# Designing a nanobody against the chaperone FliS

The target is FliS, a flagellar secretion chaperone from Xanthomonadaceae: MTNRTKGTPIPVCEPDPHAQVALLLQGAVHRGHIAGRALQSKDAKGCARAVMSALRIIDTLHAALDPRAGEIANRLQYLYSYVALRMLEGHGSSDPVPIAEATQLLAEIASGWAAIPLEQRAGPAIAA

The starting binder is a 117-residue nanobody: QVQLVESGGGLVQAGGSLRLSCAASGITGDFAMMAWYRQDPGKQRALVARIHRSDYKRYDDSVKGRFTISRDNAKNTVHLQMNSLKPEDTAVYYCNAFNLKRFKDYWGQGTQVTVSS

Here is the predicted structure of the unmutated complex.
């Protein structure tokens, strides 16, 4: 798979599973920030859209986990579940605090994911 | 460097209680999660309870209502209050801490819990 959209403004890169997860994590962080700003502006519809987009990304991240990858996969599943819970809680109560906490946690996950050494990056999930 | 030290295990009669404690030493790192696992004789290690720094908790179904996990973030300690103990709770219990920035687990040496009938 060399190019998916040759000749478009969107860069075509050969995906590797680690890079795909990293992009998804950054996208989820971005949506969390949008949701927080929407609540500050009293834009309930904008918050709902951003939260639902973040939750779809989180569902994709969760589905990409390989349970055979051991405790790291178990940790990520637990953290993704918590992020989803806090996103929904903040949206449902129009409270920016849970959304900011979820967004911060996603950013921490993204940072830790980027720190995984190249030789340990394999498949759709982290190989142990 | 980072060392987890468990305490509080031992022998107890069925229906009794124990409190396990675990302290991280060597650094005051950011452990996003701390947990207790158990290993039954001849079996694989299994999650008993996990707690996030925000106090979000998860329990194995077999211990819900009987065990309570708690942590002190300032001291990097985690506790497992084990009430209404049963003989099937007999196992080696392991403390676990997870450093999110390094994506790394740390494990204690384990502490034996034995519940006699």
């Amino acid at each position: 798979m060399t190019n998916r959209t040759k000749g478009t403004p969107i860069p075509v890169c050969e995906p590797d599973p680690h890079a795909q997860v990293a992009l998804l994590l950054q996208g989820a962080v971005h949506r969390g920030h949008i949701a927080g700003r929407a609540l500050q502006s009293k834009d309930a519809k904008g918050c709902a859209r951003a939260v639902m987009s973040a939750l779809r990304i989180i569902d994709t991240l969760h589905a990409a986990l390989d349970p055979r990858a051991g405790e790291i996969a178990n940790r990520l599943q637990y953290l993704y579940s918590y992020v989803a819970l806090r996103m929904l809680e903040g949206h449902g109560s129009s409270d920016p605090v849970p959304i900011a906490e979820a967004t911060q946690l996603l950013a921490e996950i993204a940072s830790g994911w980027a720190a995984i050494p190249l030789e340990q990056r394999a498949g759709p999930a982290i190989a142990a | 460097q980072v060392q987890l030290v468990e305490s509080g295990g031992g022998l107890v009669q069925a229906g009794g209680s124990l409190r396990l404690s675990c302290a991280a030493s060597g650094i005051t790192g950011d452990f996003a999660m701390m947990a207790w696992y158990r290993q039954d004789p001849g079996k694989q290690r299994a999650l008993v309870a996990r707690i996030h720094r925000s106090d979000y908790k998860r329990y194995d179904d077999s211990v819900k209502g009987r065990f309570t996990i708690s942590r002190d973030n300032a001291k990097n300690t985690v506790h497992l209050q084990m009430n209404s103990l049963k003989p099937e709770d007999t196992a080696v219990y392991y403390c676990n801490a997870f450093n999110l920035k390094r994506f790394k687990d740390y494990w204690g040496q384990g502490t034996q819990v034995t519940v006699s009938s």

The site is mostly helical, spanning the target's Glu71 to Leu85 and Glu101 to Ile116. It offers aromatic, aliphatic and charged side chains to the nanobody's binding loops, CDR1, CDR2 and CDR3. Numbering is sequential along each chain, with no antibody scheme applied.

Every structure and effect here is a prediction, and none comes from a binding measurement. Each step mutates the baseline, meaning the best binder so far, and is compared with it.

## CDR2 and its surroundings

Q: Step 1 makes the mutation Y56L in CDR2. What happens when leucine replaces this ring?

A: The variant is predicted to bind much more weakly. The binder's Tyr56 lies against the target's Tyr78 and Tyr82, and its backbone hydrogen-bonds to Tyr78. With leucine, no reliable pose emerges, which suggests that the aromatic surface helps seat the loop.

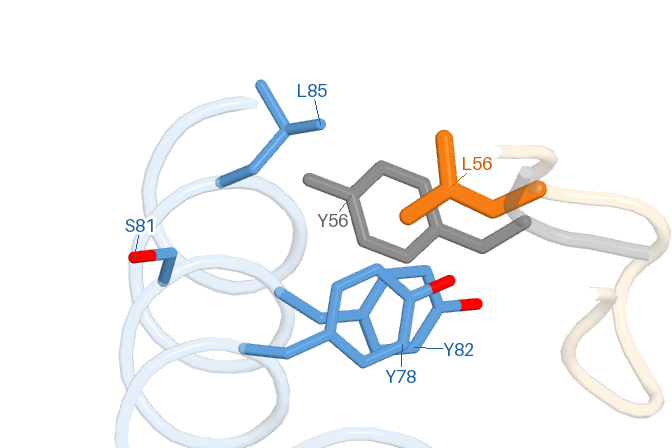
Y56L beside the target's Tyr78, Ser81, Tyr82 and Leu85, with the old side chain gray, the new one orange and target residues blue. Each close-up shows one of several predicted models, with close polar atoms joined by dashes; the text counts only contacts that most of the models share.

Q: Step 2 combines Y56W with F98N in CDR3. How does the pair fare?

A: Predicted binding is far weaker, and the model cannot place the binder with confidence. Tryptophan adds bulk beside the target's two tyrosines, while asparagine removes the ring that rests on the target's Arg75. Either could be responsible.

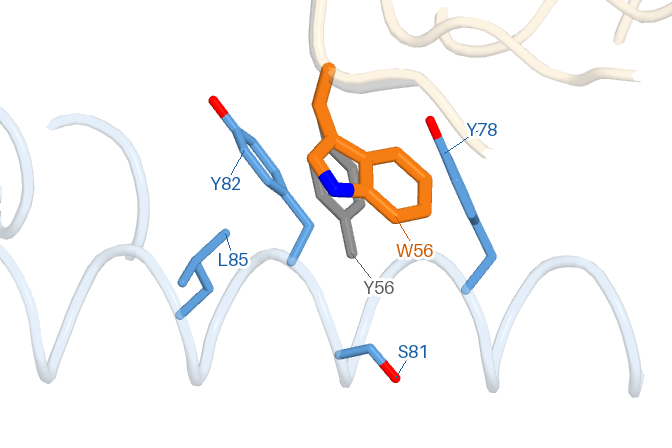
Y56W, laid onto the earlier design's pose, near the target's Tyr78, Tyr82 and Leu85.

Q: Step 3 tries R50M in CDR2. What does removing this charge do?

A: It gives a design predicted to bind much more weakly. The binder's Arg50 sits near the target's like-charged Arg75, so a neutral residue might seem attractive. Methionine still touches the target's Tyr78, but the binder's Met33 and His52 lose that ring. Arginine may help organize its neighbors.

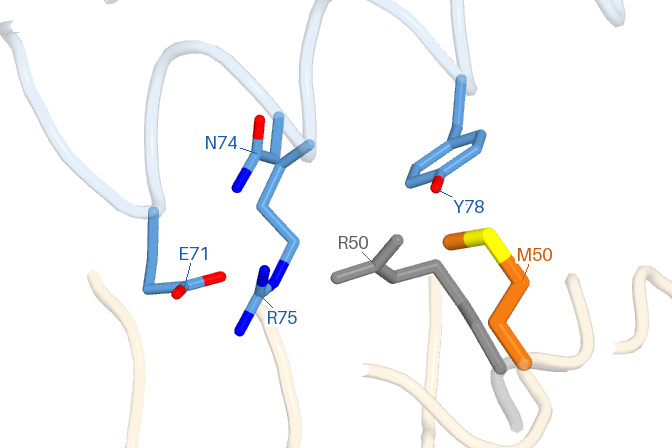
R50M with the target's Glu71, Asn74, Arg75 and Tyr78.

## Between CDR3 and CDR2

Q: Step 4 introduces L100G in CDR3. How does the loop respond to glycine?

A: The binder is expected to hold much more weakly. Its Leu100 rests on the target's Glu108 and Ile109, whereas the glycine variant has no dependable pose. Lost packing and a floppier loop are both plausible causes.

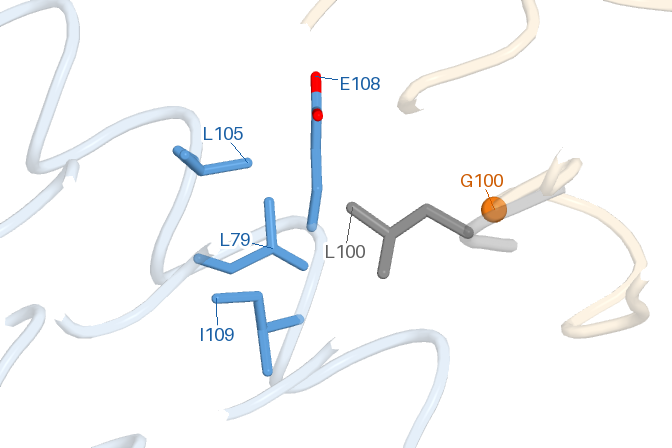
L100G, laid onto the earlier design's pose, facing the target's Leu79, Leu105, Glu108 and Ile109.

Q: Step 5 makes H52S in CDR2. What follows from a smaller polar residue?

A: Predicted binding falls sharply. The binder's His52 packs against the target's Tyr78 and hydrogen-bonds to it through the backbone. Serine only grazes the target's Tyr82, and the binder's Tyr56 loses its backbone bond to Tyr78 too. Serine is probably too small to fill this space.

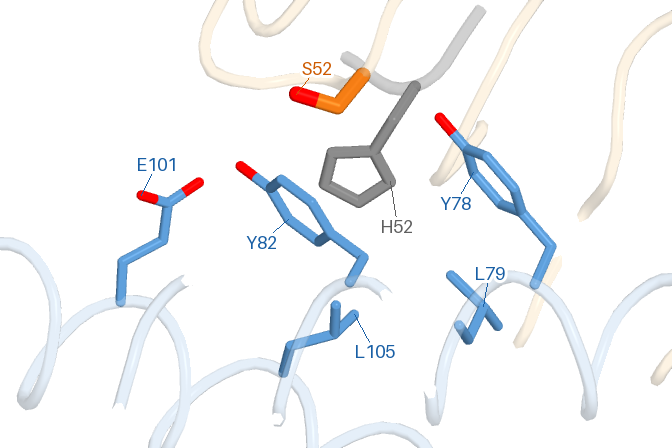
H52S among the target's Tyr78, Leu79 and Tyr82.

Q: Step 6 pairs I51W with R58I, both in CDR2. What is their joint effect?

A: Together they are predicted to bind more weakly. The binder's Ile51 hardly reaches the target, but its Arg58 hydrogen-bonds to the target's Gln77 and leans on Tyr78. Neither replacement keeps a lasting contact. Losing arginine is a plausible cause, though tryptophan could also disturb the loop.

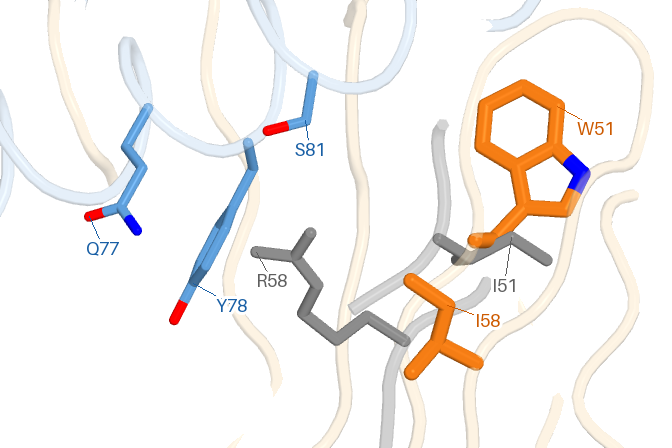
R58I and I51W near the target's Gln77, Tyr78 and Ser81.

## CDR3 against the helices

Q: Step 7 tests D105N in CDR3. How does an amide compare with an acid?

A: The amide version is predicted to bind far more weakly. The binder's Asp105 forms a salt bridge with the target's Arg75. Asparagine has nearly the same shape but no charge, and it leaves the pose uncertain, so the charge appears important.

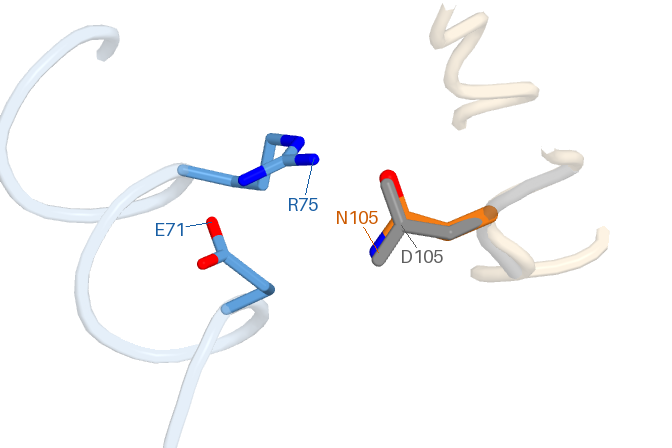
D105N, laid onto the earlier design's pose, by the target's Glu71 and Arg75.

Q: Step 8 combines I51M in CDR2 with L100V in CDR3. What results?

A: This design is predicted to bind more tightly, and both mutations enter the baseline. Met51, like isoleucine, only brushes the target's Tyr78. Val100 keeps the target's Glu108 and Ile109 and adds Leu79. The binder's Lys101 gains backbone hydrogen bonds to the target's Ser111 and Gly112, and its Phe103 reaches the target's Ile109. The shorter side chain may let CDR3 settle closer.

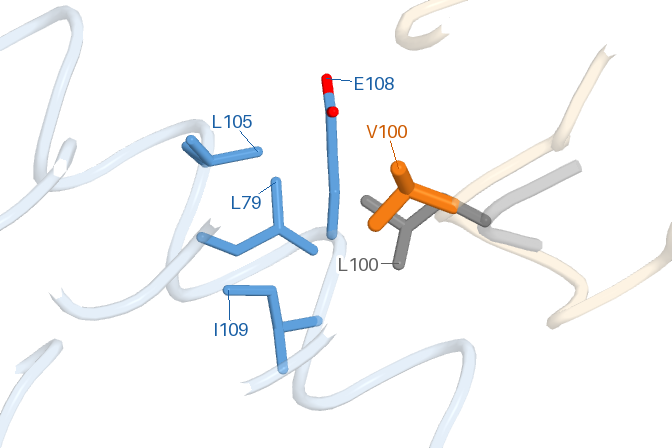
L100V against the target's Leu79, Leu105, Glu108 and Ile109.

Q: Step 9 applies V100L while retaining Met51. Where does that leave the binder?

A: It is predicted to bind much more weakly than the baseline. The contact with the target's Leu79 disappears, as do the new contacts of the binder's Lys101 and Phe103. This isolates valine's contribution: Met51 alone does not sustain the gain. Val100 stays.

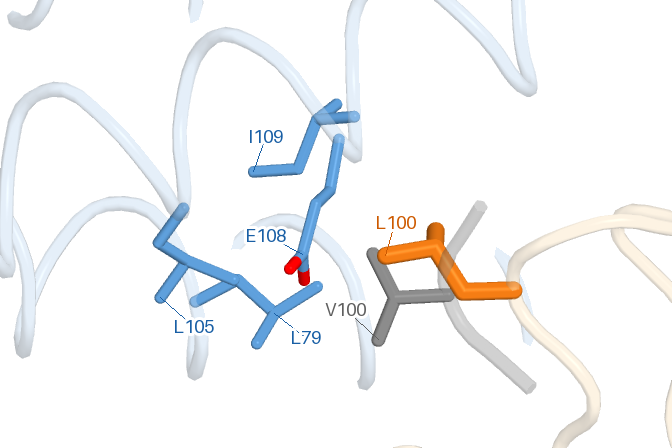
V100L beside the target's Leu79, Leu105, Glu108 and Ile109.

Q: Step 10 makes F103L in CDR3. How do these two hydrophobic residues compare?

A: With leucine, predicted binding is far weaker. The binder's Phe103 occupies a largely nonpolar pocket formed by the target's Ile72, Leu76, Ile109, Gly112, Trp113 and Ile116. Leucine keeps only Gly112, Trp113 and Ile116, apparently lacking the reach to fill it.

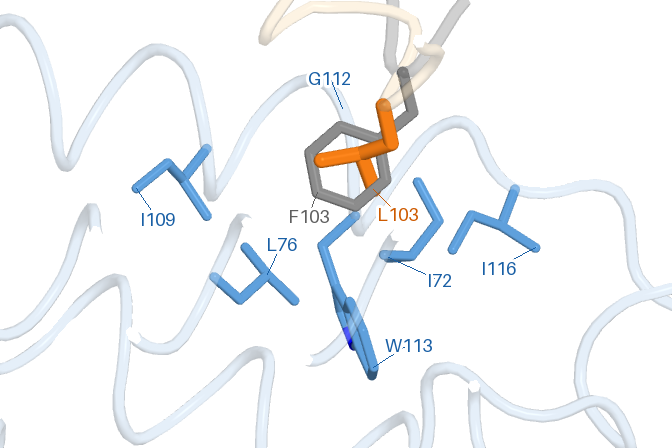
F103L among the target's Ile72, Leu76, Ile109, Gly112, Trp113 and Ile116.

## Around the target's Arg75 and Tyr78

Q: Step 11 tries H52L in CDR2. What does an aliphatic residue do here?

A: The variant is predicted to bind more tightly and becomes the baseline. Leu52 preserves histidine's backbone bond to the target's Tyr78 and its packing on Tyr78 and Tyr82, while adding Leu79. A nonpolar side chain seems to suit this hydrophobic patch. Polar contacts also shift, with the binder's Tyr37 and Arg50 trading the target's Glu71 for Arg75 and Asn74, respectively.

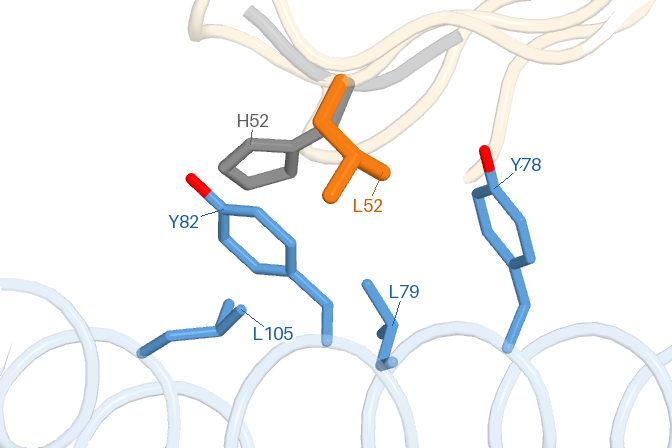
H52L with the target's Tyr78, Leu79, Tyr82 and Leu105.

Q: Step 12 introduces F98L in CDR3. What is the effect of this exchange?

A: Binding is modelled as much weaker. The binder's Phe98 now spans the target's Ile72, Arg75 and Leu79, but leucine touches only Arg75. A broad ring probably covers this surface better, and aromatic faces generally pair well with arginine.

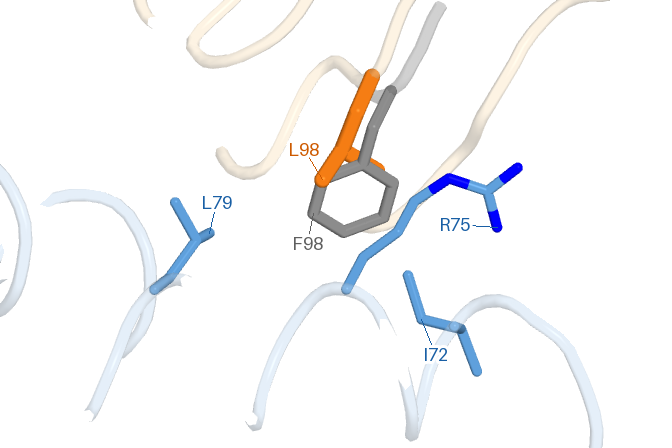
F98L next to the target's Ile72, Arg75 and Leu79.

Q: Step 13 makes F103K in CDR3. How does a long, charged side chain fare?

A: This binder is predicted to attach far more weakly, and its position is unresolved. Lysine removes the ring from the pocket around the target's Ile72 and Trp113. Burying a charge there would probably be costly as well.

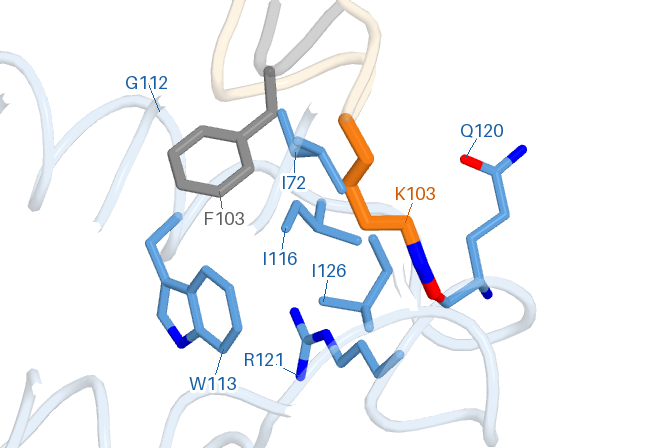
F103K with target residues including Ile72, Gly112, Trp113 and Ile116.

Q: Step 14 repeats D105N on the current baseline. What does it do in this setting?

A: Again the prediction is for much weaker binding. The salt bridge to the target's Arg75 is gone, and the binder adopts a different pose, with Asn105 meeting the target's Pro15 and Gln20. Aspartate's charge seems to help fix the binder's orientation.

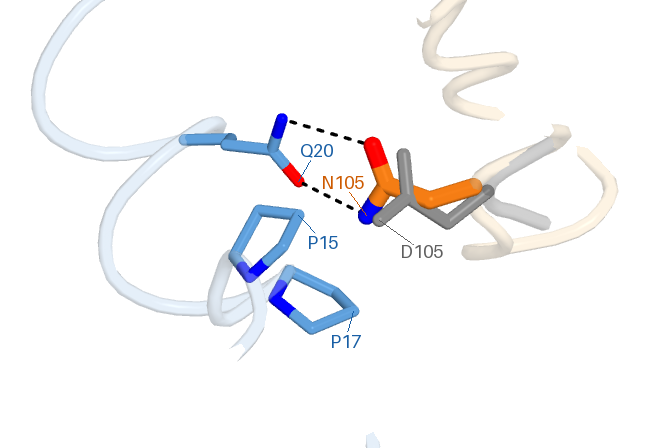
D105N, with the old binder laid onto the new pose, near the target's Pro15, Pro17 and Gln20.

## The CDR1 and CDR2 side

Q: Step 15 makes S54E in CDR2. What comes of adding an acid?

A: The design is predicted to bind more tightly, so Glu54 joins the baseline. Serine hydrogen-bonds to the target's Tyr82, while glutamate has no lasting partner, so its own contacts do not explain the gain. The effect may be indirect: in CDR1, the binder's Asp30 gains a hydrogen bond to the target's Gln104, and its Phe31 gains packing on the target's Glu101 and Gln104.

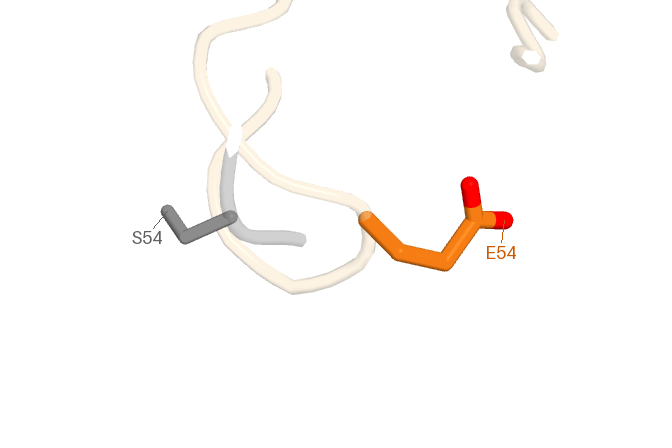
S54E, with the old binder laid onto the new pose and no target residue close enough to draw.

Q: Step 16 revisits Y56L in CDR2. How does this baseline take it?

A: It is predicted to bind more weakly, though the drop is smaller than in step 1. Leucine keeps the backbone bond to the target's Tyr78 and packs on Tyr78, Ser81 and Tyr82. It loses the target's Leu85 and, lacking a hydroxyl, tyrosine's hydrogen bonds to the target backbone at Tyr78 and Tyr82. Both ring and hydroxyl therefore seem useful.

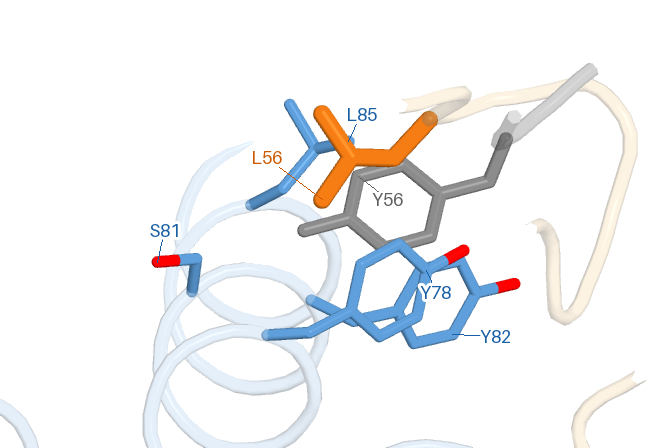
Y56L alongside the target's Tyr78, Ser81, Tyr82 and Leu85.

Q: Step 17 combines F31Y in CDR1 with L52K in CDR2. What do they do together?

A: The pair is predicted to bind much more weakly. The binder's Phe31 covers the target's Glu101, Gln104, Leu105 and Glu108, but tyrosine holds none of them steadily. Lys52 keeps the target's Tyr78 and Tyr82 and exchanges Leu79 for Leu105, bringing a charge to a hydrophobic patch. The two effects cannot be separated.

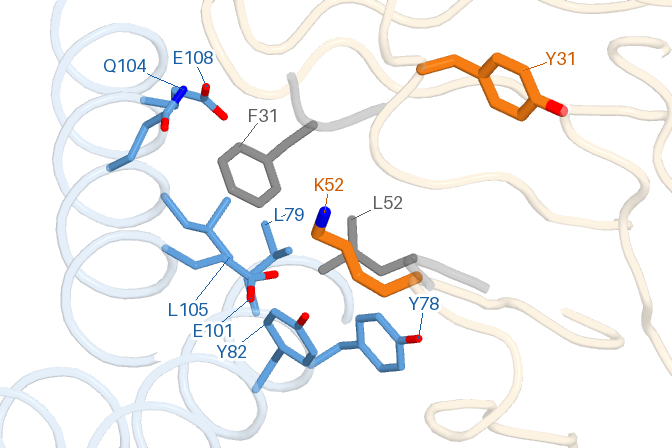
L52K and F31Y with the target's Tyr78, Leu79, Tyr82, Glu101, Gln104, Leu105 and Glu108.

Q: Step 18 tests R50K in CDR2. How does lysine compare with arginine?

A: Predicted binding is about the same, and the baseline keeps Arg50. Lysine still packs on the target's Tyr78, without arginine's salt bridge to Glu71 or its closeness to Arg75. Set beside methionine in step 3, this hints that positive charge matters more than that particular bridge, although the baselines differ.

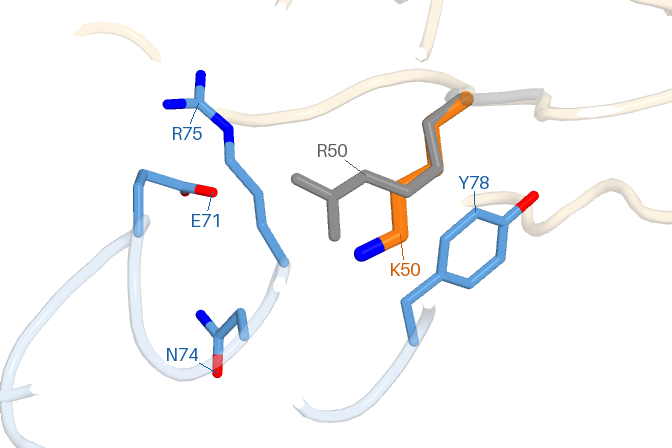
R50K near the target's Glu71, Asn74, Arg75 and Tyr78.

## The whole interface

The best design comes from step 15 and carries I51M, H52L, S54E and L100V. It has a confidently modelled interface and is predicted to bind much more tightly than the starting nanobody.

Its sequence is: QVQLVESGGGLVQAGGSLRLSCAASGITGDFAMMAWYRQDPGKQRALVARMLREDYKRYDDSVKGRFTISRDNAKNTVHLQMNSLKPEDTAVYYCNAFNVKRFKDYWGQGTQVTVSS

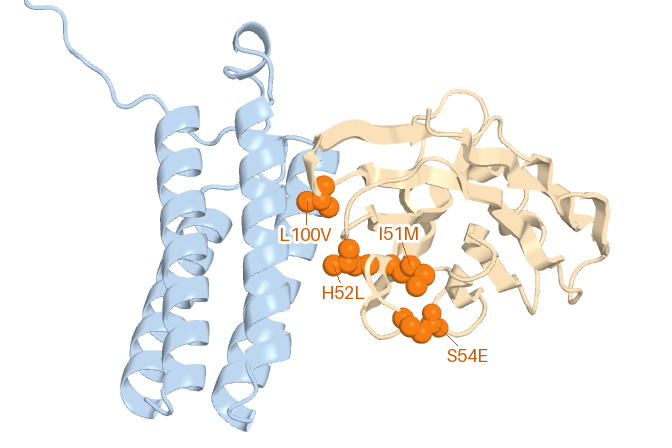
The final complex, with the target pale blue, the binder pale orange and side chains that differ from the start shown as orange spheres.

## What FliS asks of a binder

In CDR3, the predictions favor Phe103 in the pocket beside the target's Trp113, and both Phe98 and the negatively charged Asp105 against the target's Arg75. Binder position 100 does best with compact valine against the target's Leu79 and Ile109.

Around the target's Tyr78 and Tyr82, they favor nonpolar Leu52, aromatic Tyr56 and arginine or lysine at binder position 50. Glu54 is preferred to serine, apparently indirectly. The binder's Phe31 and Arg58 are sensible to keep, although each is changed only alongside another mutation, and Met51 has no demonstrated benefit of its own.

The predictions argue against replacing the binder's rings at 56, 98 or 103 with leucine, putting lysine at 103, neutralizing 50 or 105, or shrinking 52 to serine or 100 to glycine.